Our target is a NUDIX hydrolase, and our binder is a nanobody. The site spans a helical face of the enzyme and the strands and loops beside it.

Here is the target: MLILIAGPYRSGTNDDPALIAQNMHQMEEVALAVYRKGHMPVCGEWTALPLIKTAGSTQLGDAIFNELFHPAAVRLIDHCDGVLRVGGPSSGADEMMREAERKGKLRFWALDEITNRILTAPTD

And here is the starting nanobody: QLQLQESGPGLVKPSETLSLTCTVSGGPVLDELYYRGWIRQPPGKGLEWIGHIYFSRSTFYNPSLENRVTISVDTSKNQFSLKLSSVTAADTAVYYCARGDLVRAEPYYFDYRGQGTLVTVSS

Numbering runs sequentially along each chain, without an antibody scheme. At the start, the binder's CDR2 lies along the target helix from Q22 to A33, while CDR3 reaches from that helix to the target loop at V86 to P89. We compare each mutant with the baseline, the best design so far. All structures and binding effects are computed, not measured, so they may be mistaken.

## Mutant 1

Given Y54R/F55L/L102E, the binder is predicted to bind much less readily. Its Y54 normally hydrogen-bonds to target Q22 and Q26, F55 covers target L32 and A33, and L102 lies against target Q26, E29 and V30. The mutant cannot be placed reliably. A glutamate near E29 might be repelled, but any of the three substitutions could be responsible. We keep the starting design.

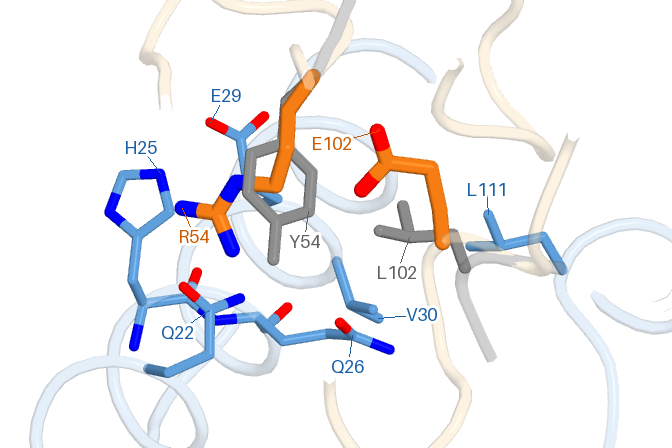
Y54R/L102E overlaid on the baseline pose, with old side chains gray, new ones orange, and target residues, including Q26, E29 and V30, blue. In every panel, a dashed line is a polar contact in that particular model; some don't hold up in repeat predictions, and the text doesn't count them.

## Mutant 2

When R36Y/A105G is modeled, the complex is stabilized. Binder position 36 makes no lasting target contact with either side chain, and G105 keeps alanine's backbone hydrogen bond to target Q26. Glycine may let CDR3 settle more comfortably, though the contacts don't clearly explain the gain. Both substitutions enter the baseline.

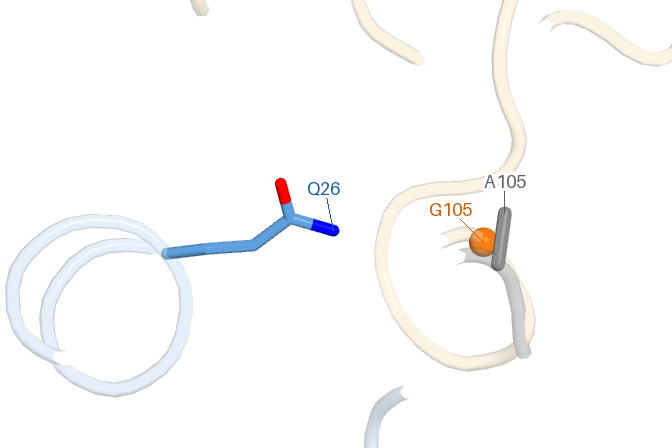
A105G beside target Q26.

## Mutant 3

Predicted affinity for S56F/S58Q/L102Q is severely compromised. In the baseline, S56 hydrogen-bonds to target E29, S58 rests against target H25, and L102 meets target E29 and V30. No dependable pose emerges. Plausibly, phenylalanine costs a hydrogen bond and glutamine suits the greasy V30 poorly.

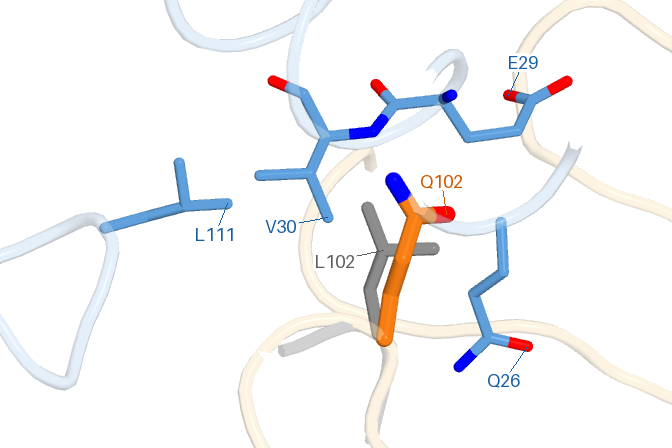
L102Q overlaid on the baseline pose, near target Q26, E29 and V30.

## Mutant 4

Consider F60Y/V103I/E106N. Relative to the baseline, predicted affinity is lowered. Binder Y60 still touches target Q22 and H25, and I103 keeps valine's contacts with target V30, V86, L111 and G87. Binder N106 trades packing against target G88 for a hydrogen bond to its backbone. These contacts leave the decline unexplained, and the baseline stands.

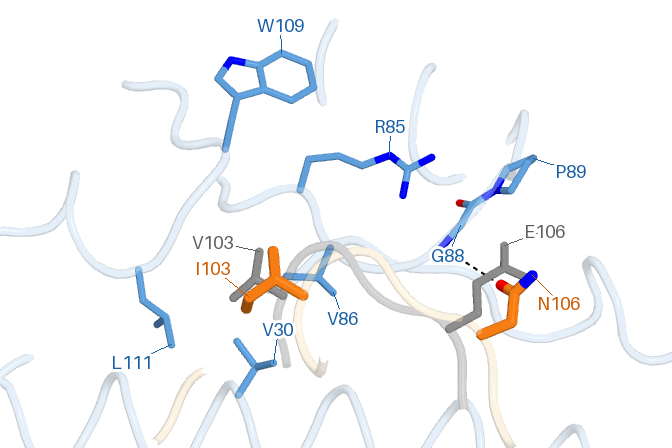
V103I/E106N among target V30, V86, G88 and L111.

## Mutant 5

Carrying L33F/G105R, the binder is expected to bind far less readily. The baseline's L33 leans on target L111, and its G105 backbone bonds to target Q26. Both replacements are bulkier, so crowding is a reasonable guess, but we have no trustworthy structure to check.

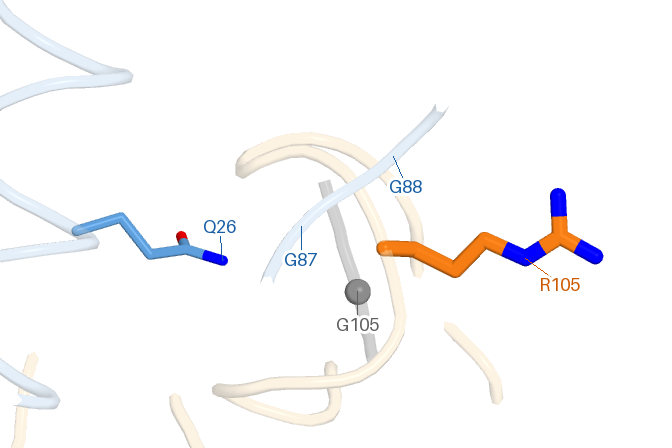
G105R near target Q26, G87 and G88.

## Mutant 6

When we model Y35V/F60V/E106R, the complex becomes more stable. Binder position 35 loses only a glancing contact with target Q26. The smaller V60 still meets target Q22 and H25, and binder W49 now reaches Q22 too. R106 lies along target G88 and P89, where glutamate touched just G88. This packing may outweigh the loss of binder Y54's hydrogen bond to Q26. We carry all three substitutions forward.

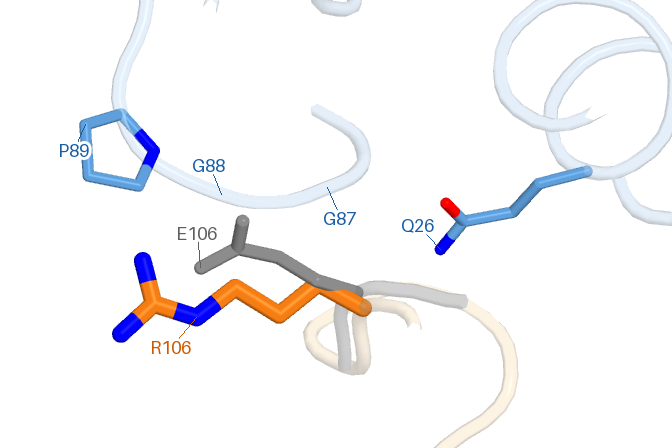
E106R beside target G87, G88 and P89.

## Mutant 7

For Y61P/R104I/P107L, computed affinity is compromised. Binder P61 gains a backbone hydrogen bond to target Q22, L107 loses proline's faint contact there, and I104, like arginine, only grazes the target. Elsewhere, binder V60 lets go of target H25, and R106 of target P89, which may cost more than the new bond returns. The baseline is unchanged.

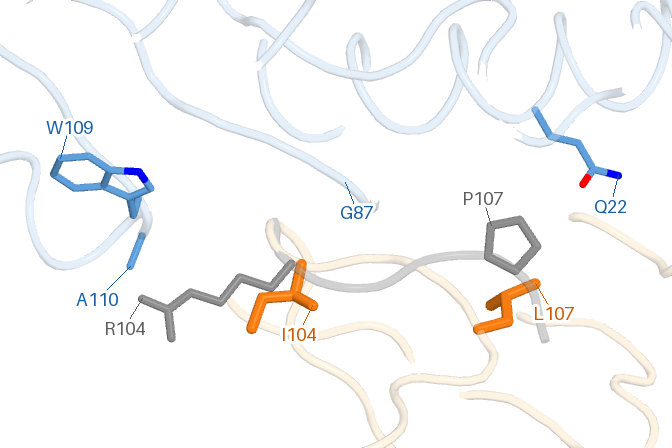
R104I/P107L with target Q22, G87 and W109.

## Mutant 8

Take F55E/R104S. Against the baseline, predicted affinity drops sharply. Binder F55 covers target E29, L32 and A33, whereas R104 merely brushes target G87 and W109. The mutant's placement is uncertain, but the likelier culprit is an acid replacing a hydrophobic ring beside E29.

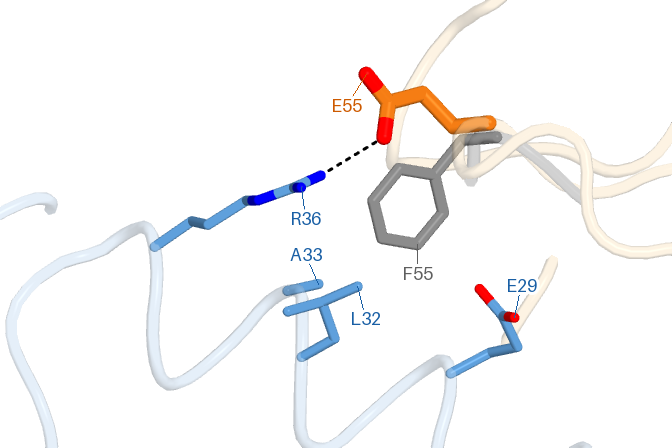
F55E facing target E29, L32, A33 and R36.

## Mutant 9

With F55Y/V103I, the modeled binder engages the target much less readily. We have added only a hydroxyl near target L32 and A33 and a methyl near target V30 and V86, yet no convincing pose remains. Both spots may be snug. V103I retained its contacts in mutant 4, which casts suspicion on tyrosine, though neither substitution is tested alone.

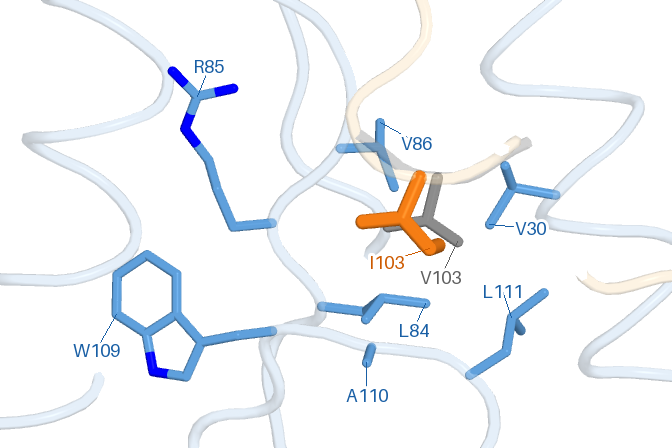
V103I surrounded by target V30, L84, V86 and L111.

## Mutant 10

When S56A/S58L is modeled, the complex is strongly destabilized. In this baseline, the two serines hydrogen-bond to target E29 and H25, respectively. The new arrangement is unresolved, but neither replacement side chain can make those bonds, suggesting that at least one hydroxyl matters.

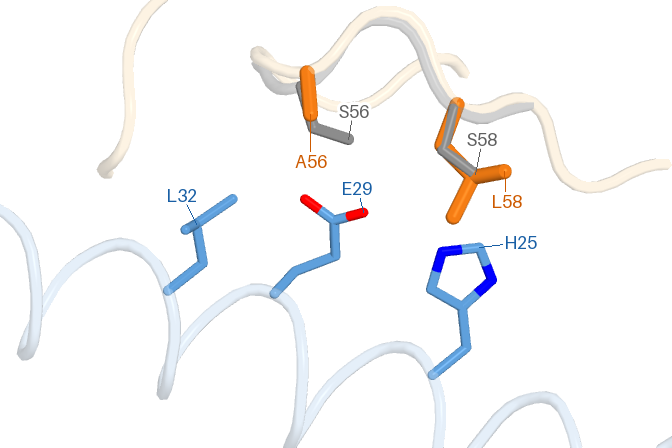
S56A/S58L overlaid on the baseline pose, beside target H25, E29 and L32.

## Mutant 11

Expected affinity for Y54Q/G105Q is badly compromised. Binder Y54 spreads across target H25, Q26 and E29, and the G105 backbone bonds to that same Q26. Without a reliable pose, we can only infer that glutamine offers too little flat surface at 54, too much bulk at 105, or both.

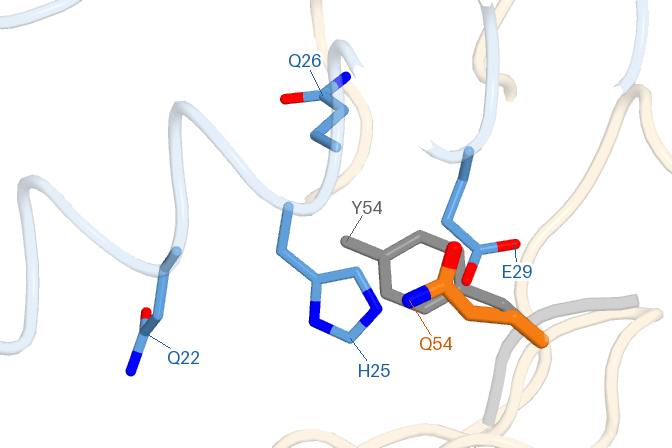
Y54Q overlaid on the baseline pose, against target H25, Q26 and E29.

## Mutant 12

Now consider L102H/R106S. Predicted affinity falls far below the baseline. Binder L102 sits against target E29 and V30, and R106 against target G88 and P89. Histidine is more polar than leucine, and serine lacks arginine's reach. Either could matter, since the mutant finds no clear position on the target.

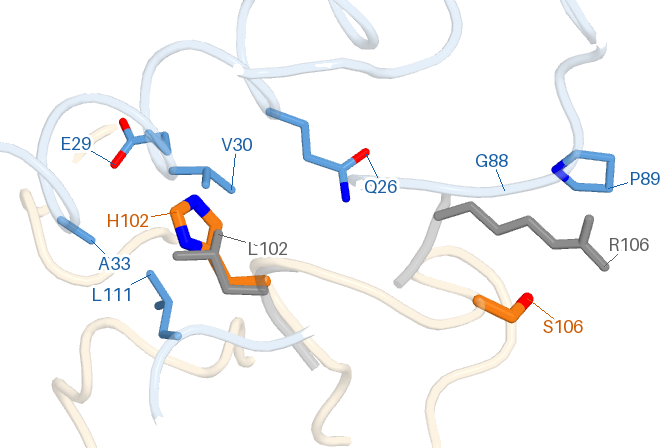
L102H/R106S overlaid on the baseline pose, near target E29, V30, G88 and P89.

## Mutant 13

Bearing Y54V/R106N, the binder is predicted to bind far less readily. Its new contacts cannot be assigned. Valine is hydrophobic but probably too short to span target H25, Q26 and E29 as tyrosine does, while asparagine may give up arginine's packing on the target loop.

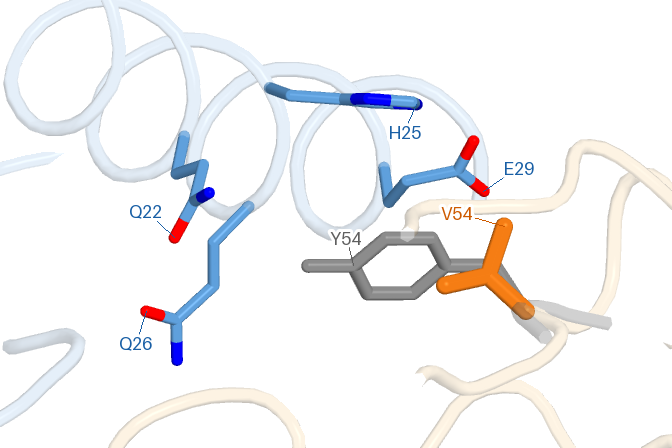
Y54V overlaid on the baseline pose, beside target H25, Q26 and E29.

## Mutant 14

Modeling L102N/G105Q leaves the complex greatly destabilized. Both original residues hydrogen-bond to target Q26 through their backbones. The replacements could do so in principle, yet no credible pose appears. That points to their side chains, perhaps polarity beside target V30 or crowding where glycine sat.

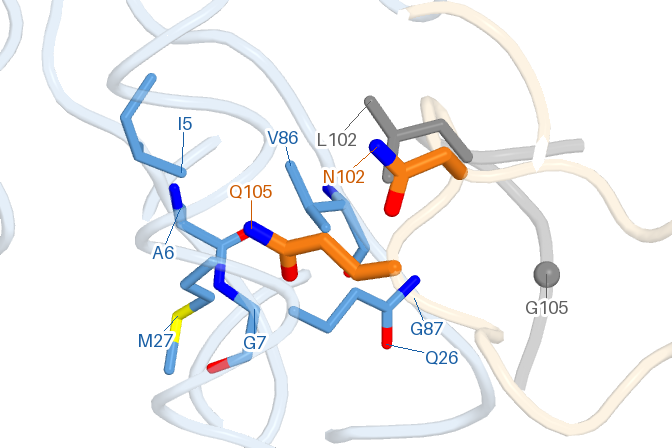
L102N/G105Q overlaid on the baseline pose, near target Q26, M27, V86 and G87.

## Mutant 15

Predicted affinity for R106P/Y109G is improved. Binder P106 gives up arginine's packing on target G88 and P89 and only skims target Q26, while binder position 109 has no steady contact before or after. The gains lie elsewhere: binder E32 forms a salt bridge with target R36, and Y54 regains its hydrogen bond to target Q26 as G105 loses its own. Proline and glycine may reshape CDR3 and shift how the binder sits. This becomes the baseline.

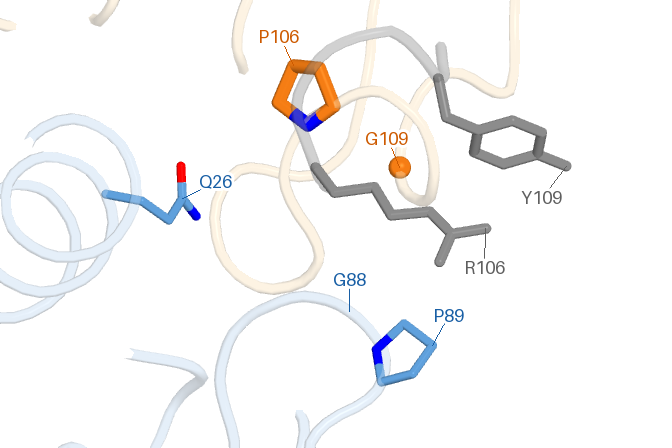
R106P/Y109G with target Q26, G88 and P89.

## Mutant 16

Look at S58Y/T59Y/V103S. Relative to the baseline, computed affinity is much lower. Binder V103 nestles among target V30, L84, V86, A110 and L111. Serine keeps the backbone bond to target G87 but loses that packing and a backbone bond to target Q26. At target H25, Y58 replaces a hydrogen bond with packing, and Y59 loses a marginal contact. The vacated hydrophobic pocket is probably the main cost, though it isn't tested separately.

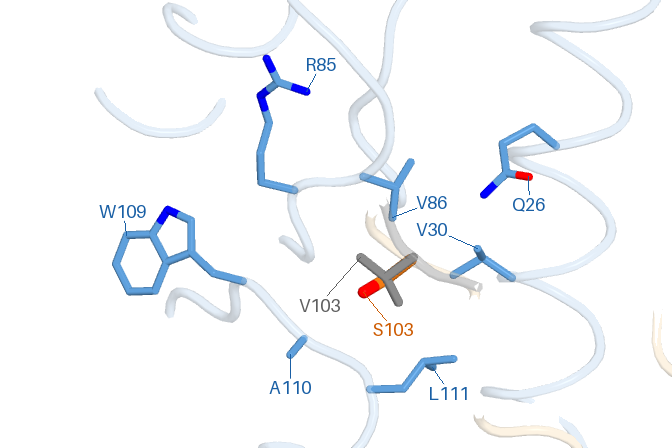
V103S among target Q26, V30, V86, A110 and L111.

## Mutant 17

Given E32Q/Y54K/Y108S, the binder is expected to bind much less readily. Glutamine lacks the charge for the salt bridge to target R36. The other substitutions remove rings that lie on the target helix around Q26 and on target G88 and P89. With no reliable pose, we cannot apportion the loss. The baseline holds.

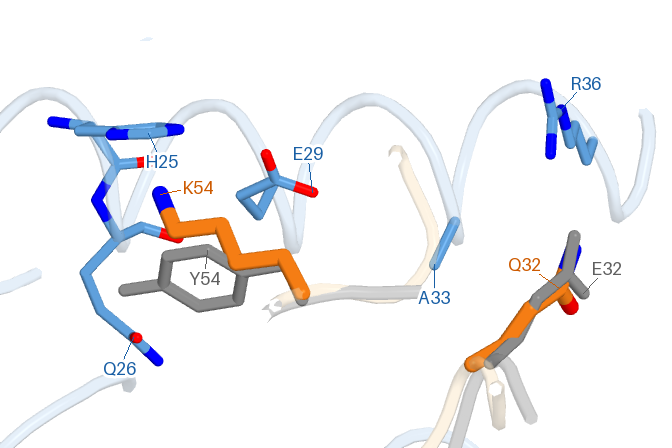
E32Q/Y54K overlaid on the baseline pose, near target H25, Q26, E29 and R36.

## What this target wants

The best design is mutant 15, predicted to bind far better than the start. Altogether it carries Y35V/R36Y/F60V/A105G/E106P/Y109G.

Here is its sequence: QLQLQESGPGLVKPSETLSLTCTVSGGPVLDELYVYGWIRQPPGKGLEWIGHIYFSRSTVYNPSLENRVTISVDTSKNQFSLKLSSVTAADTAVYYCARGDLVRGPPYGFDYRGQGTLVTVSS

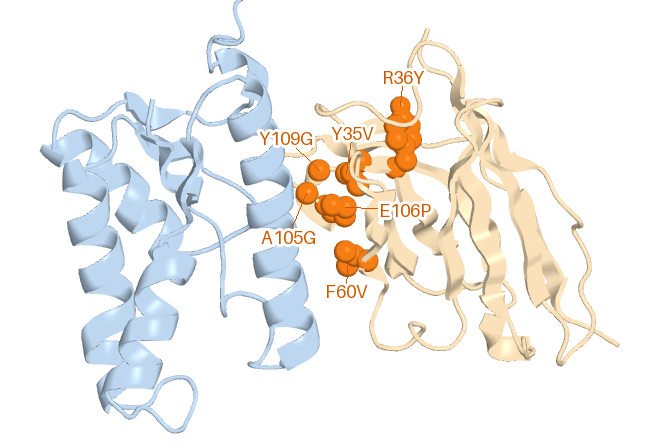
The whole final complex, with the target pale blue, the binder pale orange, and side chains that differ from the start as orange spheres.

Substitutions always came in groups, so our lessons about single positions are inferences. Along the target helix, the predictions favor binder Y54 across H25, Q26 and E29, binder F55 over L32 and A33, and small hydrogen-bonding side chains at 56 and 58, facing E29 and H25. An acid at binder position 32 complements target R36.

In CDR3, they favor leucine at 102 against target V30, valine at 103 in the neighboring hydrophobic pocket, backbone hydrogen bonds to target Q26 and G87, and a small residue at 105.

They disfavor polar side chains at 102 or 103, bulk at 105, and replacing the rings at 54 and 55 or the serines at 56 and 58. Even conservative changes at 55 and 103 deserve caution. The predicted gains come with that core intact and changes around it, including binder positions 60 and 106, which each accept quite different side chains.